The starting design is a 76-residue minibinder aimed at the transcriptional regulator ClgR, and it rests against that target mainly through its first two helices.

Starting design: SEEEKKEALIYLMLKRLAYYAGKAIKKAKKSPSLRRKIIRAFEEILEKFKDRYGPEVAKEMKKVIKRLEEVEVENQ

Target: MILVRQEIGDVLRDLRLQKGKTLRQVAGRASVALGYLSEVERGQKEASSEILAAVADALDVPISSIMREVGDRISVLEGLQTFPDVVPDDLASLGGDYAQPELSLR

Here is the predicted structure of the unmutated complex.
């Protein structure tokens, strides 16, 4: 099961590490408790809209960039969950998402 | 025939693998945690399929996992 809060937390953590900042630095700048931000990054808490805005500002990134990346990661993970796990009896049953060629690796 | 159906299924599975491997590799370059999560997902798929489709699909899946393990993550 894909948990949106887990993916949000992962993206926030990745952005923080990419920016070279500690949890303490971001929590301080966003005016949030260190432990709360830690739980958000681990997907143990849902960040409110206000907390997302404060953390995004502390990281100097737009919320739209965060949400776009979260959506992109979920899209890849959803594609992996729809991988066929049974052998169909005819090729017509593969005619949906699995049979239709998507874009090549480019 | 039964052989033709099996070959067509293997072909379709390999095409789907190539498509999602490409998308997954691009995303894995952005994050070590996402790379690990994607590798786990492919390992789960490999385990599910190893006894169903024979060695060709498993071989290609293992190649994808290797590529994911070798991806250099962007540090920006």
């Amino acid at each position: 099961m894909i948990l949106v809060r887990q993916e949000i937390g992962d993206v926030l953590r990745d952005l923080r590490l990419q920016k070279g900042k500690t949890l303490r630095q971001v929590a301080g700048r966003a005016s949030v408790a260190l432990g709360y931000l830690s739980e958000v990054e681990r997907g143990q808490k849902e960040a409110s809209s206000e907390i997302l805005a404060a953390v995004a500002d502390a990281l100097d990134v737009p919320i739209s960039s965060i949400m776009r990346e979260v959506g992109d990661r979920i899209s890849v993970l959803e594609g992996l969950q729809t991988f066929p796990d049974v052998v169909p009896d005819d090729l017509a049953s593969l005619g949906g998402d699995y049979a239709q060629p998507e874009l090549s690796l480019r | 025939s039964e052989e033709e159906k099996k070959e067509a299924l293997i072909y379709l599975m390999l095409k789907r693998l190539a498509y999602y491997a490409g998308k997954a590799i691009k995303k894995a370059k952005k994050s070590p945690s996402l790379r690990r999560k994607i590798i786990r997902a492919f390992e789960e798929i490999l385990e599910k399929f190893k006894d169903r489709y024979g060695p060709e699909v498993a071989k290609e899946m293992k190649k994808v996992i290797k590529r994911l393990e070798e991806v250099e993550v962007e540090n920006q």

The binder's Met13, Leu17, Ala41, Phe42, Ile45 and Phe49 gather around the target's Leu80, Phe83 and Pro84, where a helix runs out into a loop. Salt bridges join binder Lys27 to target Glu69 and Asp72, binder Lys37 to target Glu7 and Asp10, and binder Lys48 to target Asp85. Every structure and binding outcome here is a computed prediction, not a measurement. All edits are to the binder.

## Variant 1: Tyr53Leu

Is predicted binding preserved in the Tyr53Leu variant? No, it's reduced. On the binder's second helix, Tyr53 only grazes target Pro84, Asp85 and Val86, yet with leucine the binder cannot be placed reliably. The ring may support this edge of the interface, though such light contacts hardly explain the loss. Tyrosine stays.

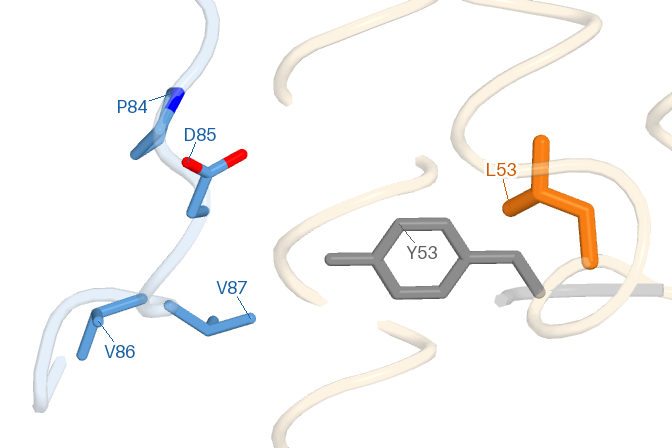
Tyr53Leu beside target Pro84, Asp85, Val86 and Val87, with the old side chain gray, the new one orange and target residues blue. These views use one predicted model apiece and draw its polar contacts as dashes; the description keeps to bonds found in a majority of the models.

## Variant 2: Tyr19Val

Relative to the starting design, is Tyr19Val predicted to bind more tightly or more loosely? Neither; the two are about level. Neither side chain keeps a steady hold on the target from this first-helix position. The pose shifts, gaining contacts with target Val76 and Leu91 and losing others with Pro84 and Asp14, changes that may cancel. The edit is dropped.

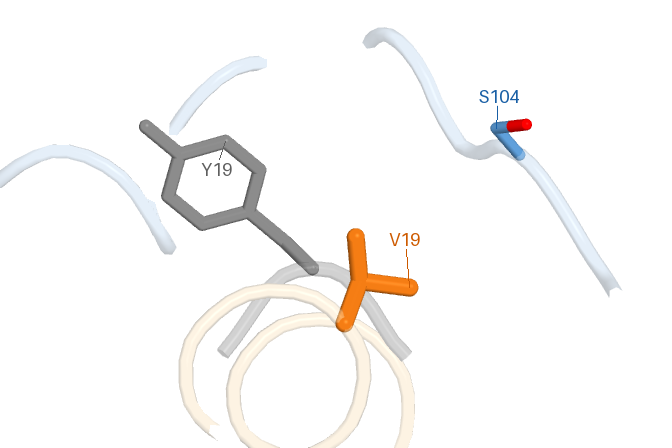
Tyr19Val near target Ser104, with the old binder laid onto the new pose.

## Variant 3: Lys27Glu

Would Lys27Glu be expected to raise or lower binding? Neither; it likely leaves binding unchanged. On the first helix, glutamate replaces the salt bridges to target Glu69 and Asp72 with a like charge, while packing against Asp72 and Val76. That a charge reversal is tolerated suggests those bridges contribute little, although new contacts elsewhere may compensate. The edit is not kept.

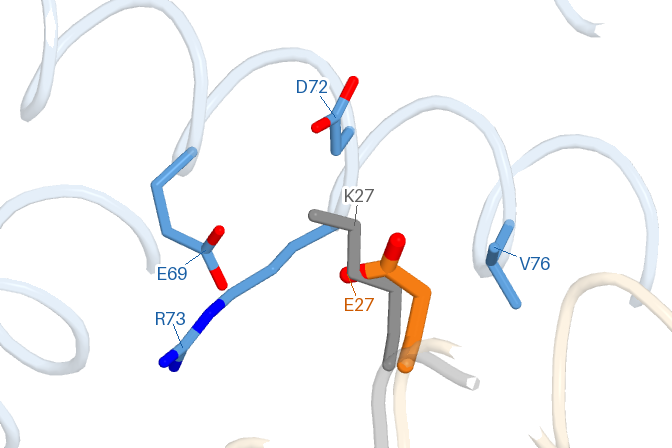
Lys27Glu with target Glu69, Asp72, Arg73 and Val76.

## Variant 4: Gln76Tyr

Does Gln76Tyr damage the modelled interface? No, binding likely holds. Glutamine, the binder's last residue, has no lasting partner, whereas tyrosine leans on target Gln18. A contact from a presumably mobile chain end seems to be worth little, and glutamine stays.

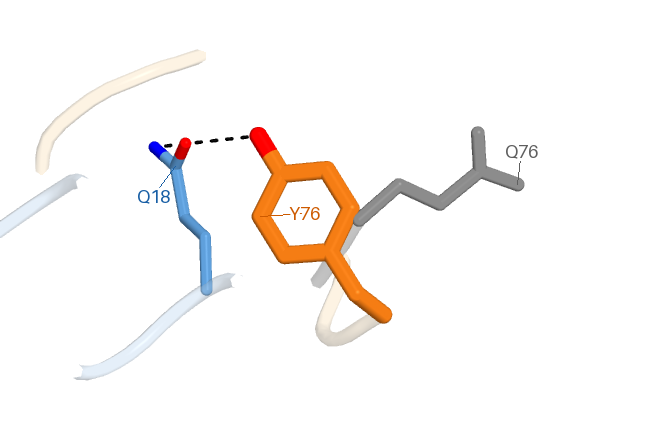
Gln76Tyr with target Gln18.

## Variant 5: Ala41Tyr

Does the Ala41Tyr variant retain its predicted binding? No, it's reduced. Ala41, on the binder's second helix, sits against target Leu80, and with tyrosine no dependable pose emerges. The long, rigid side chain probably does not fit where the helices meet. Alanine stays.

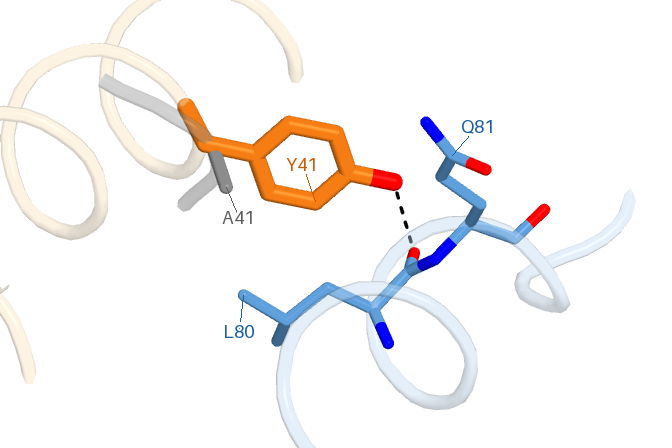
Ala41Tyr with target Leu80 and Gln81.

## Variant 6: Ala24Ile

Is Ala24Ile predicted to be a tighter or a looser binder than the best design so far? Looser. Ala24, on the binder's first helix, just brushes target Val76, and isoleucine leaves the binder's placement uncertain. A branched side chain may crowd either the target or the binder's own helices, so the edit is dropped.

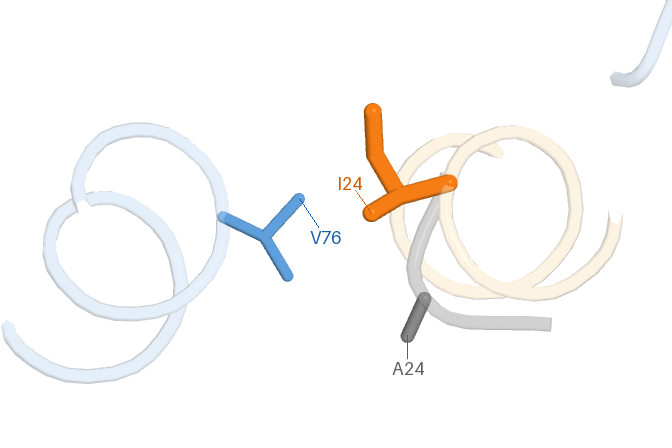
Ala24Ile near target Val76, with the variant laid onto the earlier design's pose.

## Variant 7: Leu34Asp

Should we expect Leu34Asp to raise or lower binding? Lower it, most likely, and by a lot. Leu34, early in the binder's second helix, lies against target Arg73. Aspartate might look like a natural partner for arginine, but no convincing complex forms. Arginine also has a hydrocarbon stem, which leucine can cover and a short, charged side chain probably cannot. Leucine stays.

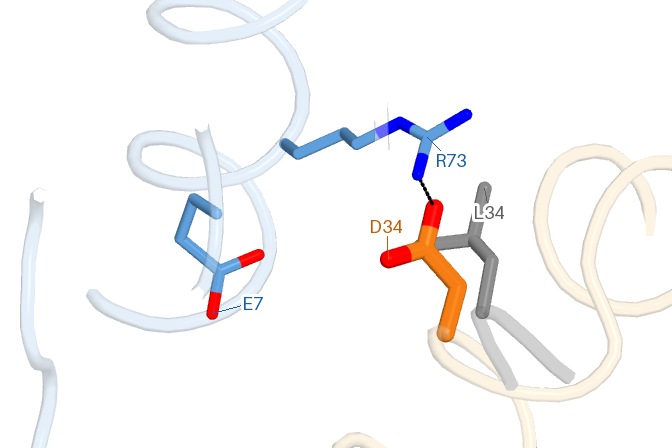
Leu34Asp with target Glu7 and Arg73.

## Variant 8: Ala41Ile

Can you tell whether Ala41Ile harms the interface? Binding is predicted to hold. Isoleucine extends alanine's contact with target Leu80 to Leu77 and Gln81. Other contacts appear elsewhere, but binder Ile45 loses its hold on target Leu80. The site apparently has room for isoleucine, unlike tyrosine, without any net reward, and alanine stays.

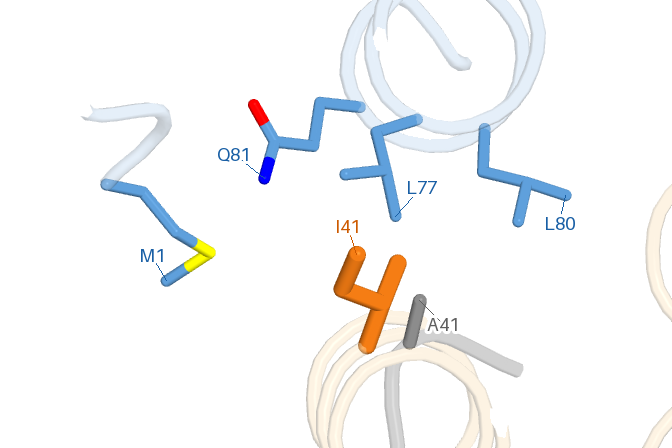
Ala41Ile with target Met1, Leu77, Leu80 and Gln81.

## Variant 9: Lys48Asn

Is computed binding preserved with Lys48Asn? Yes, essentially preserved. The second helix loses a salt bridge to target Asp85, and asparagine finds no steady replacement. Exposed ion pairs compete with water, which may be why this one is dispensable. The edit is not kept.

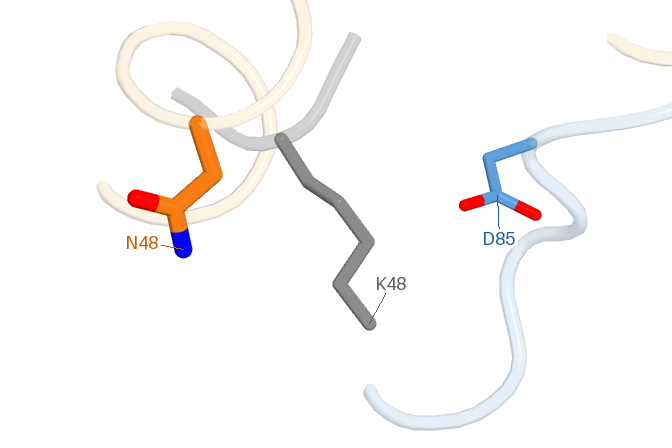
Lys48Asn with target Asp85.

## Variant 10: Gly22Ala

Does Gly22Ala make a tighter or a looser binder? Neither; predicted affinity about matches the best design so far. Glycine, on the first helix, skims target Leu105, and alanine makes no lasting contact. Alanine generally suits helices better, but no benefit shows here, so the starting design stands.

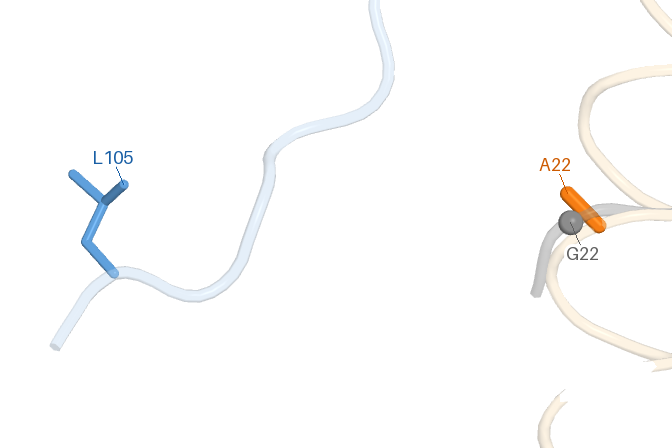
Gly22Ala with target Leu105.

## Variant 11: Lys27Leu

Would Lys27Leu be expected to raise or lower binding? Raise it, most likely. Leucine gives up the salt bridges to target Glu69 and Asp72 and nestles against Asp72, Arg73 and Val76. Binder Tyr20 and Lys23 also settle onto target Val76, though contacts with target Phe83 and Asp85 are lost elsewhere. Since lysine and glutamate fare alike here, nonpolar packing seems to matter more than charge. This becomes the best design so far.

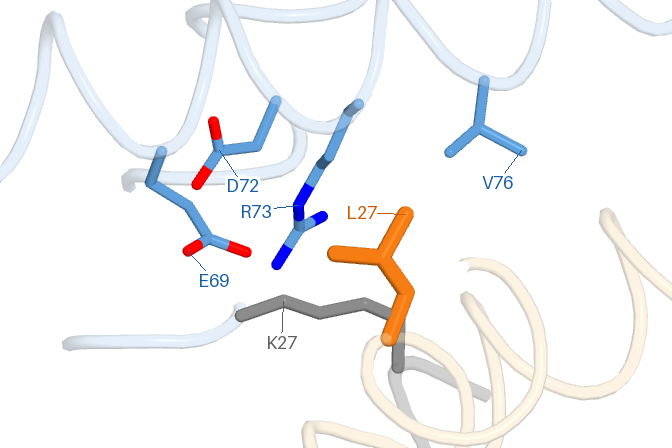
Lys27Leu with target Glu69, Asp72, Arg73 and Val76.

## Variant 12: Ala8Phe

Does Ala8Phe, added to that design, damage the modelled interface? No, binding likely holds. On the first helix, alanine touches target Val87, while phenylalanine reaches Leu91 instead. This looks like an even trade of nonpolar contacts, and alanine stays.

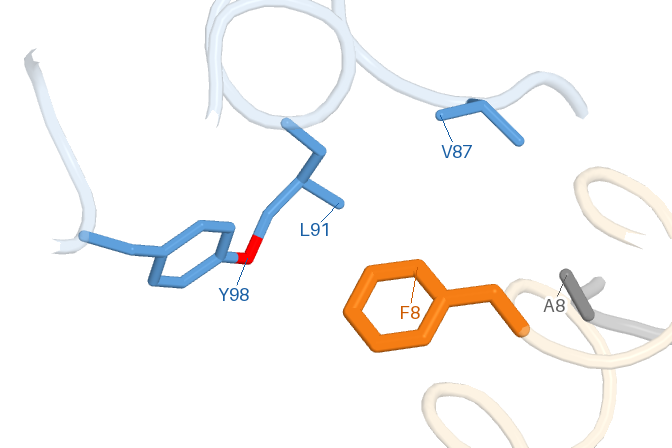
Ala8Phe with target Val87, Leu91 and Tyr98.

## Variant 13: Gln76Asn

Is predicted binding preserved in the Gln76Asn variant? Yes, essentially. In the best design so far, the binder's terminal glutamine rests on target Gln18, which the shorter asparagine scarcely reaches. As with tyrosine, this contact seems unimportant, and the edit is dropped.

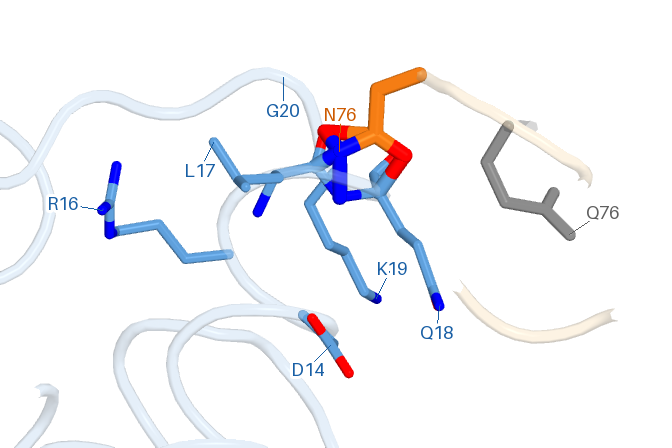
Gln76Asn near target Asp14, Gln18 and their neighbors, with the old binder laid onto the new pose.

## Variant 14: Tyr20Ile

Is Tyr20Ile tighter or looser than the best design so far? Neither; modelled affinity is about the same. From the first helix, tyrosine covers target Val76, Gly79 and Leu80, whereas isoleucine covers Gly79, Leu80 and Phe83. A few contacts also form elsewhere. A sizeable nonpolar side chain appears sufficient without a ring, but with no gain, tyrosine stays.

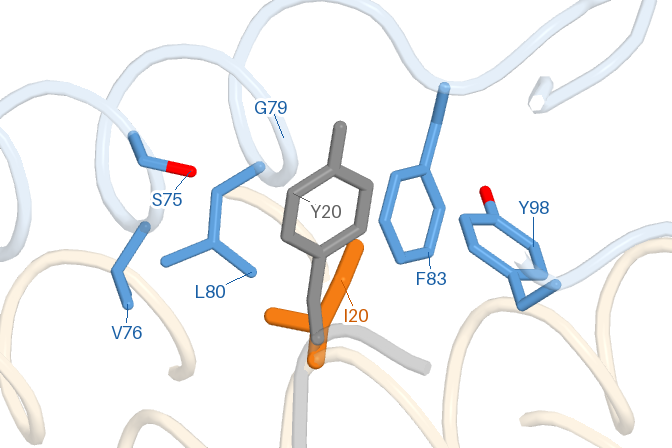
Tyr20Ile with target Ser75, Val76, Gly79, Leu80, Phe83 and Tyr98.

## Variant 15: Tyr19Val

With Lys27Leu in place, would Tyr19Val be expected to raise or lower binding? Neither, most likely. Tyrosine makes only glancing contact with target Asp97, and valine has no regular partner. The position again seems peripheral, and the edit is not kept.

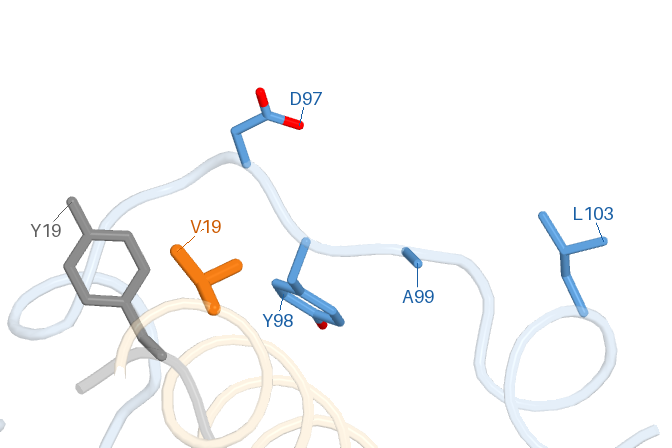
Tyr19Val with target Asp97, Tyr98, Ala99 and Leu103.

## Variant 16: Tyr20Asn

Can you tell whether Tyr20Asn damages the interface? Yes, predicted binding suffers badly. Asparagine still meets target Gly79 and Leu80, but it loses Val76 without picking up Phe83 as isoleucine does. A small polar amide probably covers this greasy patch poorly and pays for shedding its water. Tyrosine stays.

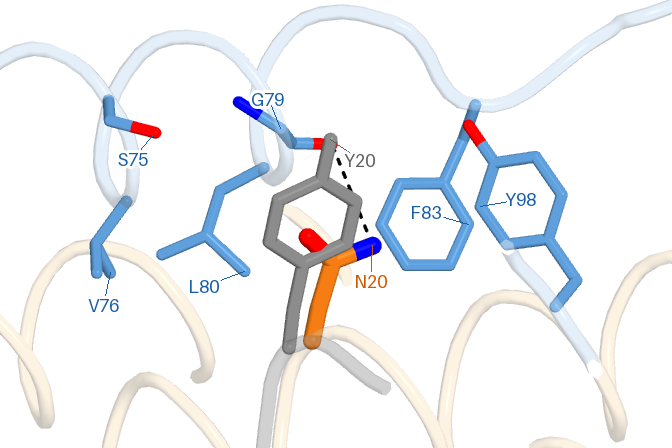
Tyr20Asn with target Ser75, Val76, Gly79, Leu80, Phe83 and Tyr98.

## Variant 17: Ile45Leu

Is predicted binding preserved with Ile45Leu? Preserved and improved. On the second helix, isoleucine touches target Leu80 and Phe83, and leucine only Phe83. Meanwhile, hydrogen bonds form from binder Arg16 to target Tyr98 and from binder Arg52 to the backbone of target Asp85. Leucine branches farther from the backbone and may let its neighbors seat better, though its own contacts do not explain the gain. The edit is carried forward.

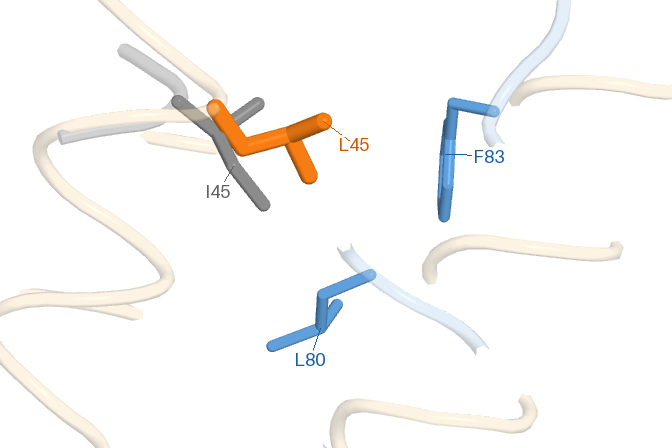
Ile45Leu with target Leu80 and Phe83.

## Variant 18: Phe49Lys

Relative to the best design so far, is Phe49Lys predicted to be tighter or looser? Tighter. Phenylalanine, on the second helix, lies across target Phe83, Pro84 and Asp85, while lysine forms a salt bridge with Asp85. Binder Tyr53 now packs against target Phe83, and binder Arg16 lets go of target Tyr98. Lysine may suit the acidic residue while tyrosine takes over some of the packing. The edit is kept.

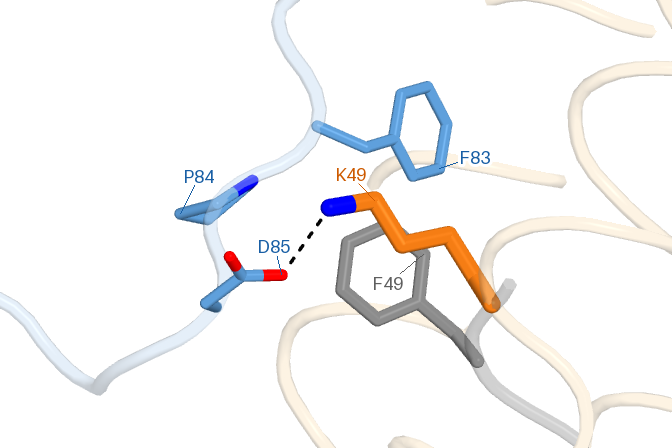
Phe49Lys with target Phe83, Pro84 and Asp85.

## The resulting design

The best design overall carries Lys27Leu + Ile45Leu + Phe49Lys and is predicted to bind far better than the start.

Its sequence: SEEEKKEALIYLMLKRLAYYAGKAIKLAKKSPSLRRKIIRAFEELLEKKKDRYGPEVAKEMKKVIKRLEEVEVENQ

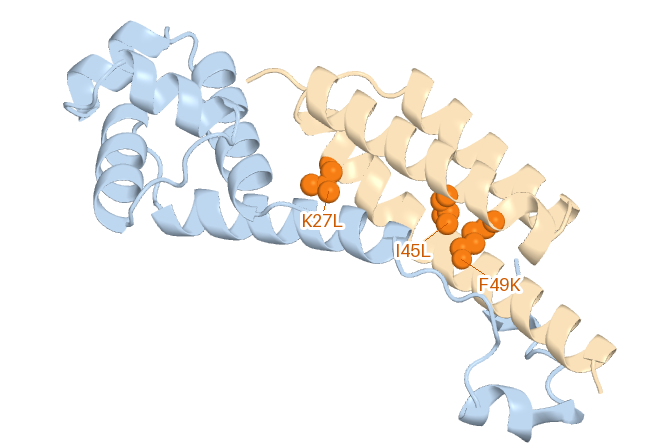
The whole final complex, with the target pale blue, the binder pale orange and the side chains that differ from the start as orange spheres.

So what does ClgR want from a binder? The predictions favor nonpolar cover along the target stretch from Asp72 to Phe83. On the binder, that means leucine at 27 and 34 against target Arg73, tyrosine or isoleucine at 20 over target Gly79 and Leu80, and leucine at 45 against target Phe83. In the final model, binder Met13, Arg16 and Tyr53 also surround that phenylalanine.

Charge is favored selectively. Lysine at binder position 49 pairs usefully with target Asp85, whereas the bridges from positions 27 and 48 appear expendable. Binder Lys37 keeps its pairing with target Glu7 and Asp10, though no variant tests it. The edits tried at binder positions 8, 19, 22 and 76 make little difference.

The predictions favor keeping alanine over isoleucine at binder position 24, alanine or isoleucine over tyrosine at 41, and tyrosine over leucine at 53. Above all, they argue against short polar or charged replacements in the nonpolar contacts, namely asparagine at 20 and aspartate at 34.